# Fitting an antibody to a DUF2922 protein

The surface this antibody covers consists of a helix, a stretch of strand and the neighbouring loops of a DUF2922 domain-containing protein from Heyndrickxia. All structures and effects on binding described here come from computer prediction, not from experiments.

Target sequence: MKTLELQFVSEDGKTVRVAVDSPAEPVDTAKLKNAMAQILGSGVLVSPAGMPLTTMKAARLIEQNITDYTLQ

Starting antibody Fv: VH: QVQLVESGAEVKKPGSSVKVSCKASGGTSSSAYFSWVRQAPGRGLEWMGRFNLVSDSTNYAQNFPGRVTITADKSTSTVYMELRSLTSDDTAVYYCARFDPDLIIWVWGQGTMVTVSS VL: AIRMTQSPSTLSASVGDRVTITCRASQTISTFLAWYQQKPGKAPKLLIYDASKLQSGVPSRFSGSGSGTEFTLTISSLQPDDFATYYCQQQLTLSYLTFGQGTRLEIK

Predicted starting complex, target first:
């Protein structure tokens, strides 16, 4: 399972993460920057403390591999 | 494209206030963020403050302590900047700007000349 | 806060010269940088956005490059219309606007 994590900074300096599951690959950096700018500029997304997002920080693709062990 | 039209030039006396308007029109893309920037004759660009049209939040530059208020009229898509306690040092062109996320730039108004003279 | 520093502050050049202006950010801003041209009595005019992309209607002799903290604006063959002041501006944060102090390009 792959998740694209978009990272922003809110007005109070906190990192805010937005997750996109099963993103299209390969990740198109130009489209990624545009999507983050649209989210940022819209003003509708806020931190848990209610502070608006002001800064585009980073984006990363996260892949999790889970190995289950049966306890005997 | 969004276009920004500012109010006309003003001549003010020291100690008074000025209120400059910035009306947004055109384009289908909109952004919450507006800023005001000024430029004194022969000087660089000086940021004054930022307004978020969705949240009404503000952030003001520290070099205008208590003198700047940015407001908006959402029904007319107009943002206002009021600068109080004017001195001759406030003679400048005042620009509004709006963030355009399509190009990741700020779009500028034409500027408003404010002259403060005794 | 993100600070922007331009170099040089003043540049004297002749028509036909290749000129380069540099801009340094106090922290990484990725490619979120714009270049503006300003002539006396006029609002700043956008030349370059996203560090290297040419705005529509801007002559191809203008180019931008860089990422992270160091950026350049290049004019490949200077024309009379290019004598102006140039500013860089970060676009990483919308909380405030930060400009370089400007580079005045003068005729030699």
């Amino acid at each position: 399972m792959k998740t694209l994590e978009l990272q922003f900074v809110s007005e109070d300096g906190k990192t805010v993460r937005v997750a996109v599951d099963s993103p299209a690959e390969p990740v198109d950096t130009a489209k990624l920057k545009n999507a983050m700018a649209q989210i940022l500029g819209s003003g509708v997304l806020v931190s848990p403390a209610g502070m608006p997002l002001t800064t585009m920080k980073a984006a990363r693709l996260i892949e999790q591999n889970i190995t289950d062990y049966t306890l005997q | 494209q969004v276009q920004l039209v500012e109010s006309g030039a003003e001549v003010k006396k020291p100690g008074s206030s000025v209120k400059v308007s910035c009306k947004a029109s055109g384009g289908t893309s909109s952004s919450a963020y507006f800023s005001w920037v000024r430029q004194a004759p022969g000087r660089g660009l000086e940021w004054m403050g930022r307004f978020n049209l969705v949240s009404d939040s503000t952030n003001y530059a520290q070099n205008f302590p208590g003198r700047v208020t940015i407001t908006a009229d959402k029904s007319t898509s107009t943002v206002y900047m009021e600068l109080r306690s004017l001195t001759s040092d406030d003679t400048a062109v005042y620009y509004c700007a709006r963030f355009d996320p399509d190009l990741i730039i700020w779009v500028w108004g034409q500027g408003t000349m404010v002259t403060v003279s005794s | 806060a993100i600070r922007m520093t331009q170099s040089p502050s003043t540049l004297s050049a002749s028509v036909g010269d290749r000129v380069t202006i540099t801009c340094r950010a106090s922290q990484t801003i990725s490619t979120f940088l714009a270049w503006y041209q300003q002539k006396p009595g006029k609002a700043p005019k956008l030349l370059i956005y996203d560090a290297s992309k040419l705005q529509s209607g801007v002559p191809s002799r203008f180019s931008g490059s860089g990422s992270g903290t160091e950026f350049t604006l290049t004019i490949s063959s200077l024309q009379p219309d290019d004598f102006a002041t140039y500013y860089c501006q970060q676009q990483l944060t919308l909380s405030y606007l930060t400009f370089g102090q400007g580079t005045r390009l003068e005729i030699k």

Numbering runs sequentially along each chain. Antibody residues are marked VH or VL, and unmarked residues belong to the target.

At the outset, VH covers the helix around A37, Q38 and G41, and VH R50 forms a salt bridge with E11. VL meets K33 on the helix and T54 to M56 on the strand. Each trial applies its swaps to the parent sequence, the best design so far.

## Trial 1

Is the predicted effect of VH A32Y with VL F32L enhancing, neutral or detrimental?

Detrimental. In CDR-H1, VH Y32 keeps alanine's backbone hydrogen bond with G41 and adds packing on S42, but VH S31 loses its bond to G41 and VH V54 leaves G43. In CDR-L1, VL L32 still touches M56 but gives up the K33 contact that phenylalanine makes. Either the added bulk or the lost ring could be responsible.

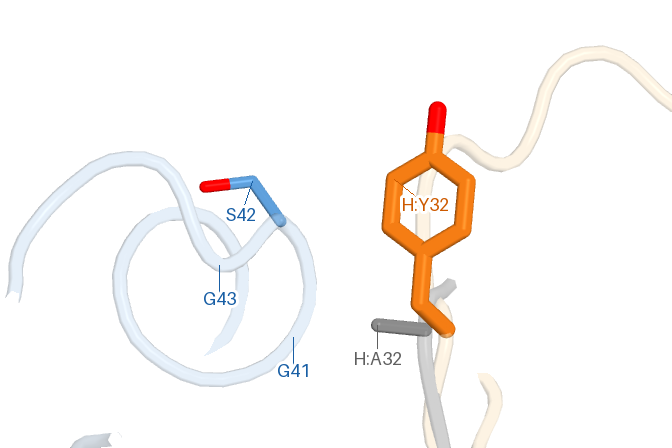
VH A32Y beside G41, S42 and G43, with the old side chain gray, the new one orange and target residues blue. Here and below, any dashes link polar atoms that lie close in one sampled model; some don't hold up in repeat predictions, and the text doesn't count them.

## Trial 2

If we introduce VH Y33G and VH I104R, does predicted binding go down?

Yes, it drops, and the antibody adopts another pose. VH G33 lacks the tyrosine that bonds to the L53 backbone and only grazes E11. In CDR-H3, VH I104 rests on K33 and A37, whereas arginine bonds to the G41 backbone and lies against S42 and G43. Removing a ring and putting a positive charge near lysine could each unsettle the original fit.

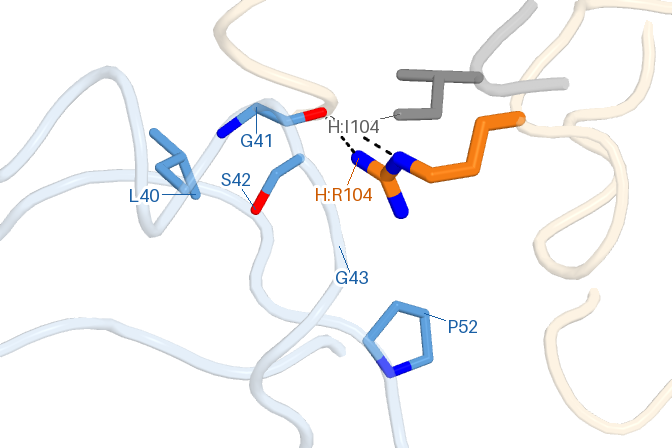
VH I104R near L40, G41, S42, G43 and P52, with the old binder laid onto the new pose.

## Trial 3

What do VH S31T and VL T93Y do to modelled binding?

They impair it severely, leaving no reliable placement for the antibody. In the parent sequence, VH S31 bonds to the G41 backbone, while VL T93 in CDR-L3 bonds to T55 and the T54 backbone. Tyrosine holds its hydroxyl much farther out than threonine and may not fit against the strand, though that remains an inference.

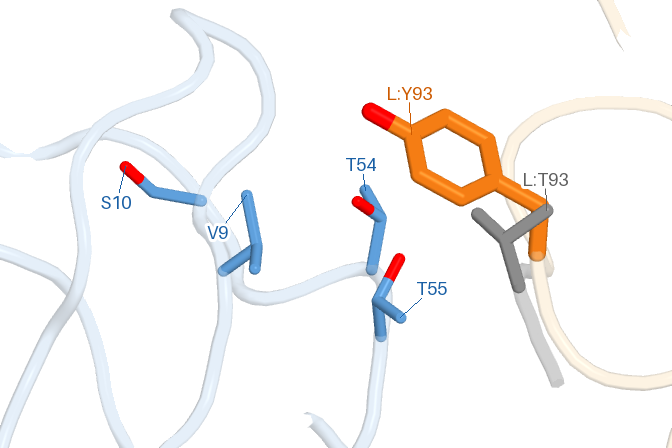
VL T93Y with V9, S10, T54 and T55.

## Trial 4

Do VH A32N and VH D102E give the target a stronger predicted partner than the parent sequence?

No, a weaker one. VH N32 adds a hydrogen bond to G41 and packs on G41 and S42, and VH N52 and VH S55 settle onto P52. However, VH S31 and VH V54 lose their contacts, as in trial 1, and VH P101 shifts from A37 to G41. The longer VH E102 gives up aspartate's bond to Q38. The new contacts apparently fail to repay those displaced.

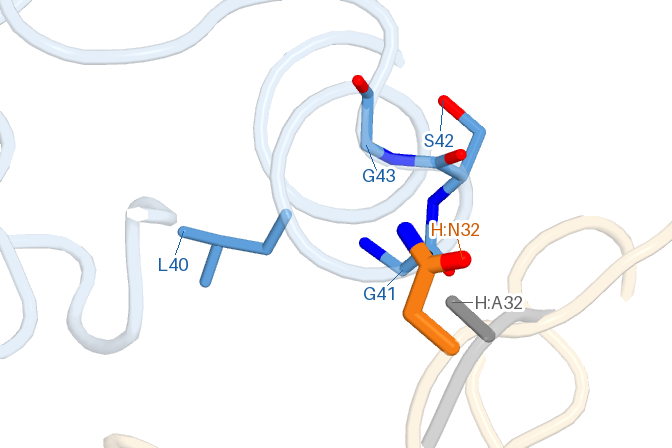
VH A32N with L40, G41, S42 and G43.

## Trial 5

How should we classify the predicted effect of VL D50H with VL S95T?

Strongly detrimental. In CDR-L2, histidine removes the negative charge that pairs VL D50 with K33, and the bond from VL T31 to that lysine goes too. VL T95 keeps serine's packing on T54, adds a bond to it and touches E11, but VL T93 loses part of its hold on the strand. Both regions may contribute.

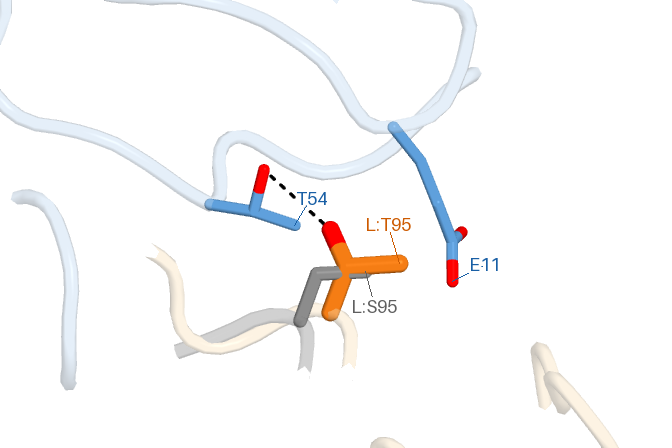
VL S95T with E11 and T54.

## Trial 6

With VH P101L and VL D50E in place, does computed binding fall?

Yes, it falls. Proline sits on A37 and Q38, but leucine lies farther along, on G41 and S42. Its CDR-H3 neighbours also let go, VH D102 of Q38 and VH I104 of K33. VL E50 retains the charge yet scarcely reaches K33, suggesting that the salt bridge depends on side-chain length too.

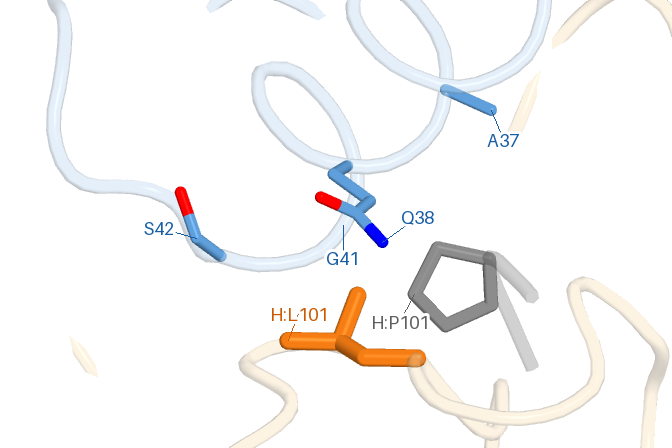
VH P101L with A37, Q38, G41 and S42.

## Trial 7

How do VH S57L and VL L94Y affect predicted binding?

They greatly weaken it, and no trustworthy complex emerges. VH S57 in CDR-H2 only brushes P52 in the parent sequence. VL L94 is more involved, packing on L40 while its backbone bonds with T54. Disturbing that hydrophobic fit is the likelier cause, but the swaps are not tested separately.

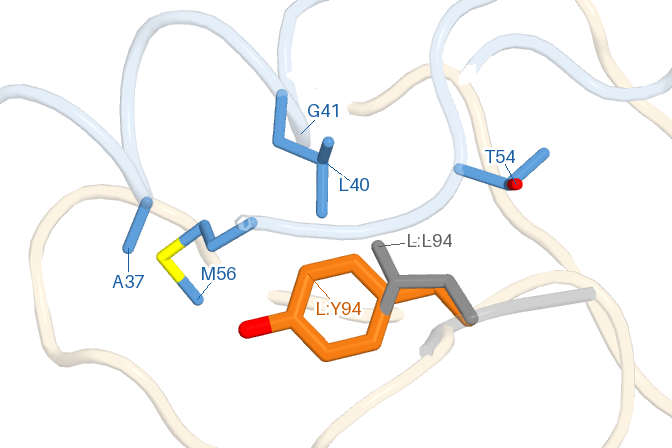
VL L94Y with A37, L40, G41, T54 and M56.

## Trial 8

Should we expect a stronger partner from VH S31T and VL D50T?

No, a weaker one. The branched VH T31 loses serine's bond to the G41 backbone, and neutral VL T50 makes no lasting contact in place of the K33 salt bridge. A pose still forms with VH T31, which points toward VL T93Y as a cause of the collapse in trial 3.

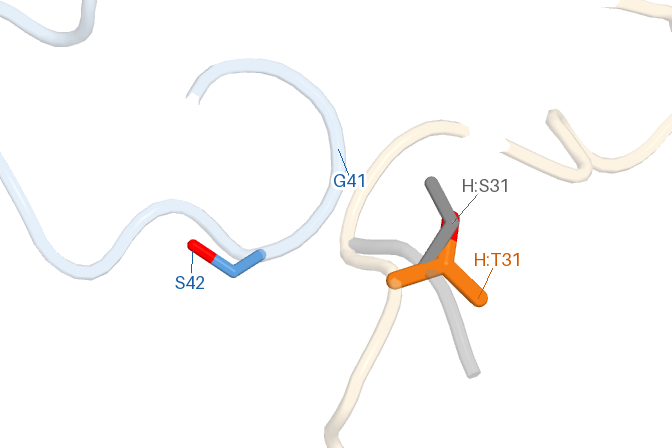
VH S31T with G41 and S42.

## Trial 9

Are VH Y33W and VH I105T predicted to be enhancing, neutral or detrimental?

Enhancing, and this design becomes the parent sequence. Tryptophan trades tyrosine's bond to the L53 backbone for one to the L40 backbone, and packs on G41 and T54. Glycine has no side chain, so a broad ring can lie close to the helix there. VH position 105 makes no persistent target contact before or after. Tryptophan is thus the plausible source of the gain, although threonine could act indirectly.

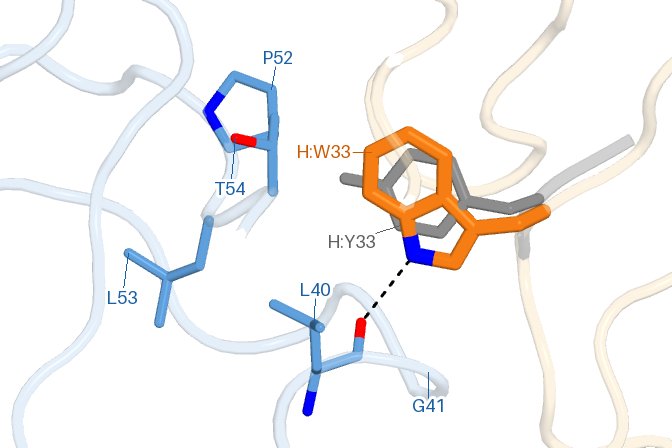
VH Y33W with L40, G41, P52, L53 and T54.

## Trial 10

If we add VH S30T and VL D50S, does predicted binding decline?

Yes, it declines. VH position 30 stays at the fringe of G41 and S42 with either residue. VL S50 cannot form the K33 salt bridge, and VL L92 loses its backbone bond with M56. The missing ion pair is the probable explanation, consistent with every other swap at VL D50.

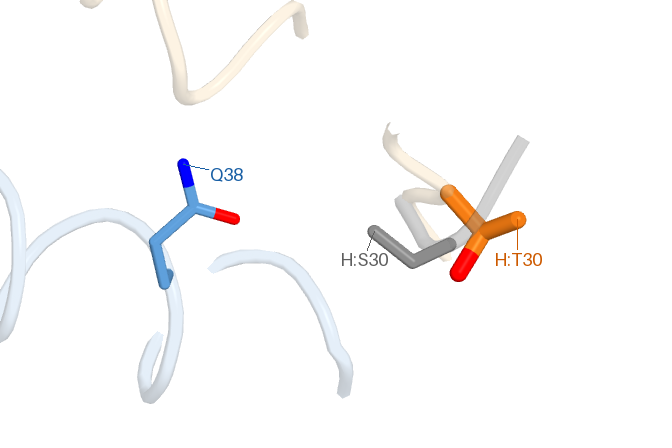
VH S30T with Q38.

## Trial 11

What happens to modelled binding with VH F99H and VL L94T?

It is badly impaired, and the antibody cannot be positioned with confidence. In the parent sequence, VH F99 covers G41 and VL L94 covers the adjacent L40. Both replacements are smaller and more polar, so they may strip hydrophobic cover from the same patch of helix.

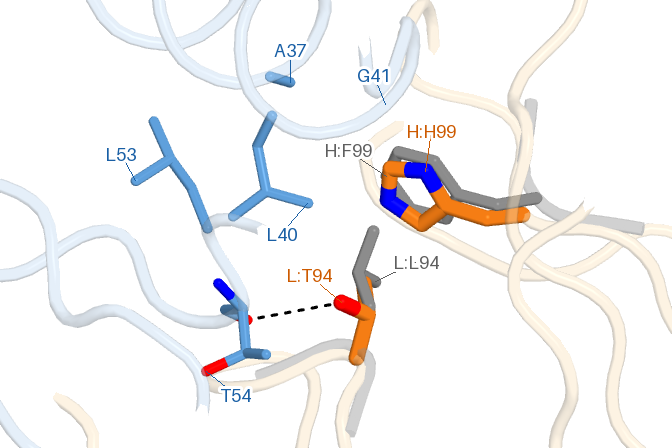
VL L94T and VH F99H with A37, L40, G41, L53 and T54.

## Trial 12

Would VH S30R and VL L94K make a stronger partner in the prediction?

No, a much weaker one, again without a dependable pose. VH S30 is peripheral, whereas lysine at VL 94 would bring a charge to leucine's place against L40. Aromatic, small polar and charged replacements there all accompany the same collapse, suggesting that leucine's shape and nonpolar character both matter.

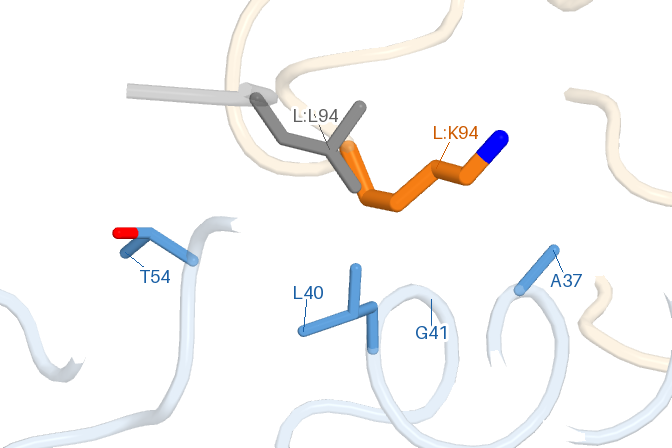
VL L94K with A37, L40, G41 and T54.

## Trial 13

Which way do VH S31A and VL S95T move predicted affinity?

Downward. VH S31 only skims G41 in this parent sequence, and alanine does likewise. VL T95 replaces serine's packing on T54 with a hydrogen bond. Meanwhile CDR-H3 shifts: VH P101 moves from A37 to G41 and S42, VH I104 moves from K33 to N34, and VH D102 releases Q38. The local contacts do not explain that rearrangement.

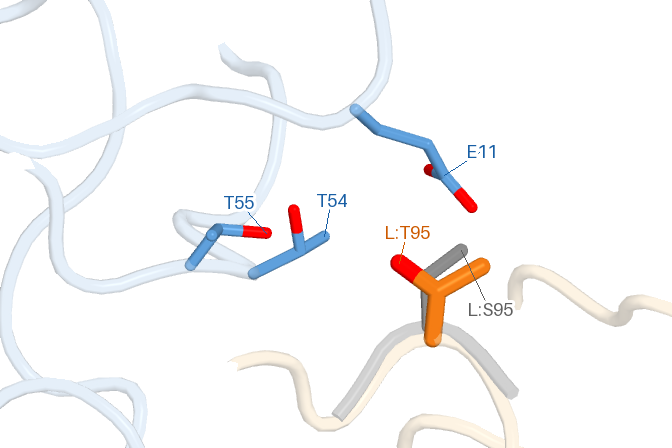
VL S95T with E11, T54 and T55.

## Trial 14

If we introduce VH N52I and VL S30N, does computed binding go down?

No, it goes up, and both swaps join the parent sequence. In CDR-H2, asparagine hardly meets G43 and P52, while isoleucine packs on P52, a natural match for proline's nonpolar ring. VL N30 comes just within reach of K57, where serine has no regular contact. VL S95 gains packing and a bond to E11 as VH S57 loses its own bond there. VL T93 trades its bond to the T54 backbone for another to that residue, and VL L92 loses its M56 backbone bond. The P52 packing is a likely contributor, though neither swap is isolated.

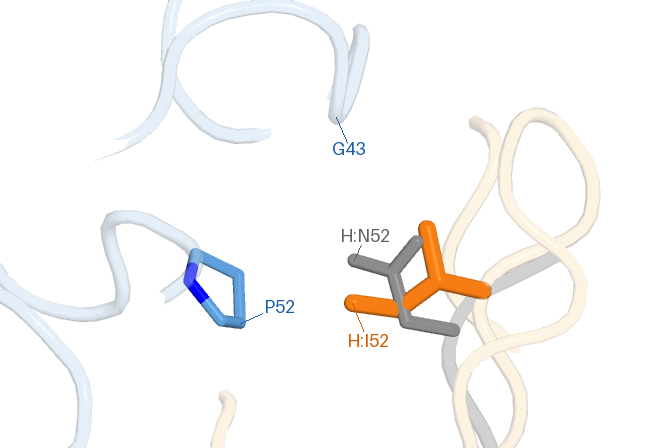
VH N52I with G43 and P52.

## Trial 15

What do VH F99Y and VL F32Y do to predicted binding?

They leave it about the same, so the parent sequence stands. VH Y99 still packs on G41, and VL Y32 on K33 and M56, though VH P101 loses a backbone bond to N34. The rings seem to do the work, with no evident benefit from the hydroxyls.

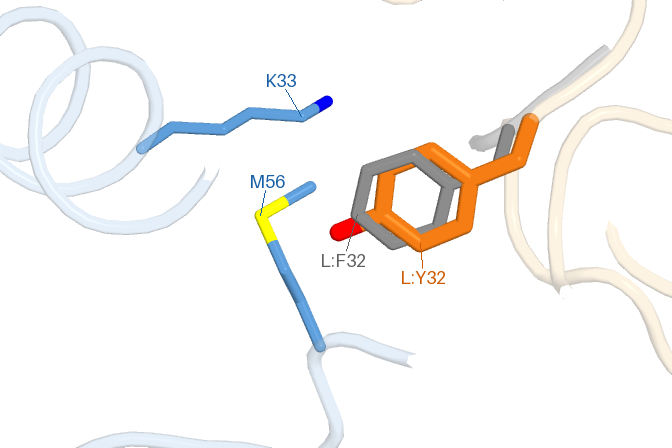
VL F32Y with K33 and M56.

## What this target wants

The best design comes from trial 14 and carries VH Y33W, VH N52I, VH I105T and VL S30N. It has a confidently modelled interface and is predicted to bind far better than the starting antibody.

Final antibody Fv: VH: QVQLVESGAEVKKPGSSVKVSCKASGGTSSSAWFSWVRQAPGRGLEWMGRFILVSDSTNYAQNFPGRVTITADKSTSTVYMELRSLTSDDTAVYYCARFDPDLITWVWGQGTMVTVSS VL: AIRMTQSPSTLSASVGDRVTITCRASQTINTFLAWYQQKPGKAPKLLIYDASKLQSGVPSRFSGSGSGTEFTLTISSLQPDDFATYYCQQQLTLSYLTFGQGTRLEIK

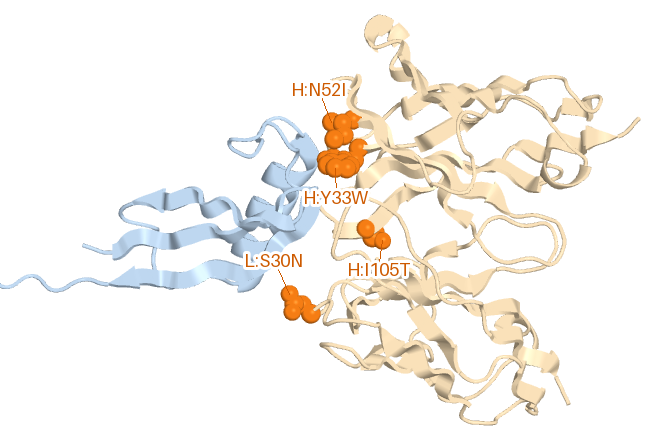
The final complex, with the target pale blue, the binder pale orange and side chains that differ from the start as orange spheres.

Because the swaps come in pairs, preferences at single positions are inferences. The predictions favor hydrophobic cover around L40, G41 and P52: tryptophan at VH 33, isoleucine at VH 52, leucine at VL 94 and an aromatic ring at VH 99. Along the helix, they favor VH P101 and VH I104 on A37, with the short acid VH D102 meeting Q38. K33 is best served by aspartate at VL 50, supported by VL T31 and phenylalanine or tyrosine at VL 32.

Small residues suit VH 31 and VH 32 beside G41, and VL T93 and VL S95 suit the strand at T54, with VL S95 joining VH R50 at E11. The predictions argue against replacing VL L94 or VL D50, enlarging VH A32 or VL T93, and adding local contacts at the cost of the loops' existing hold on the helix.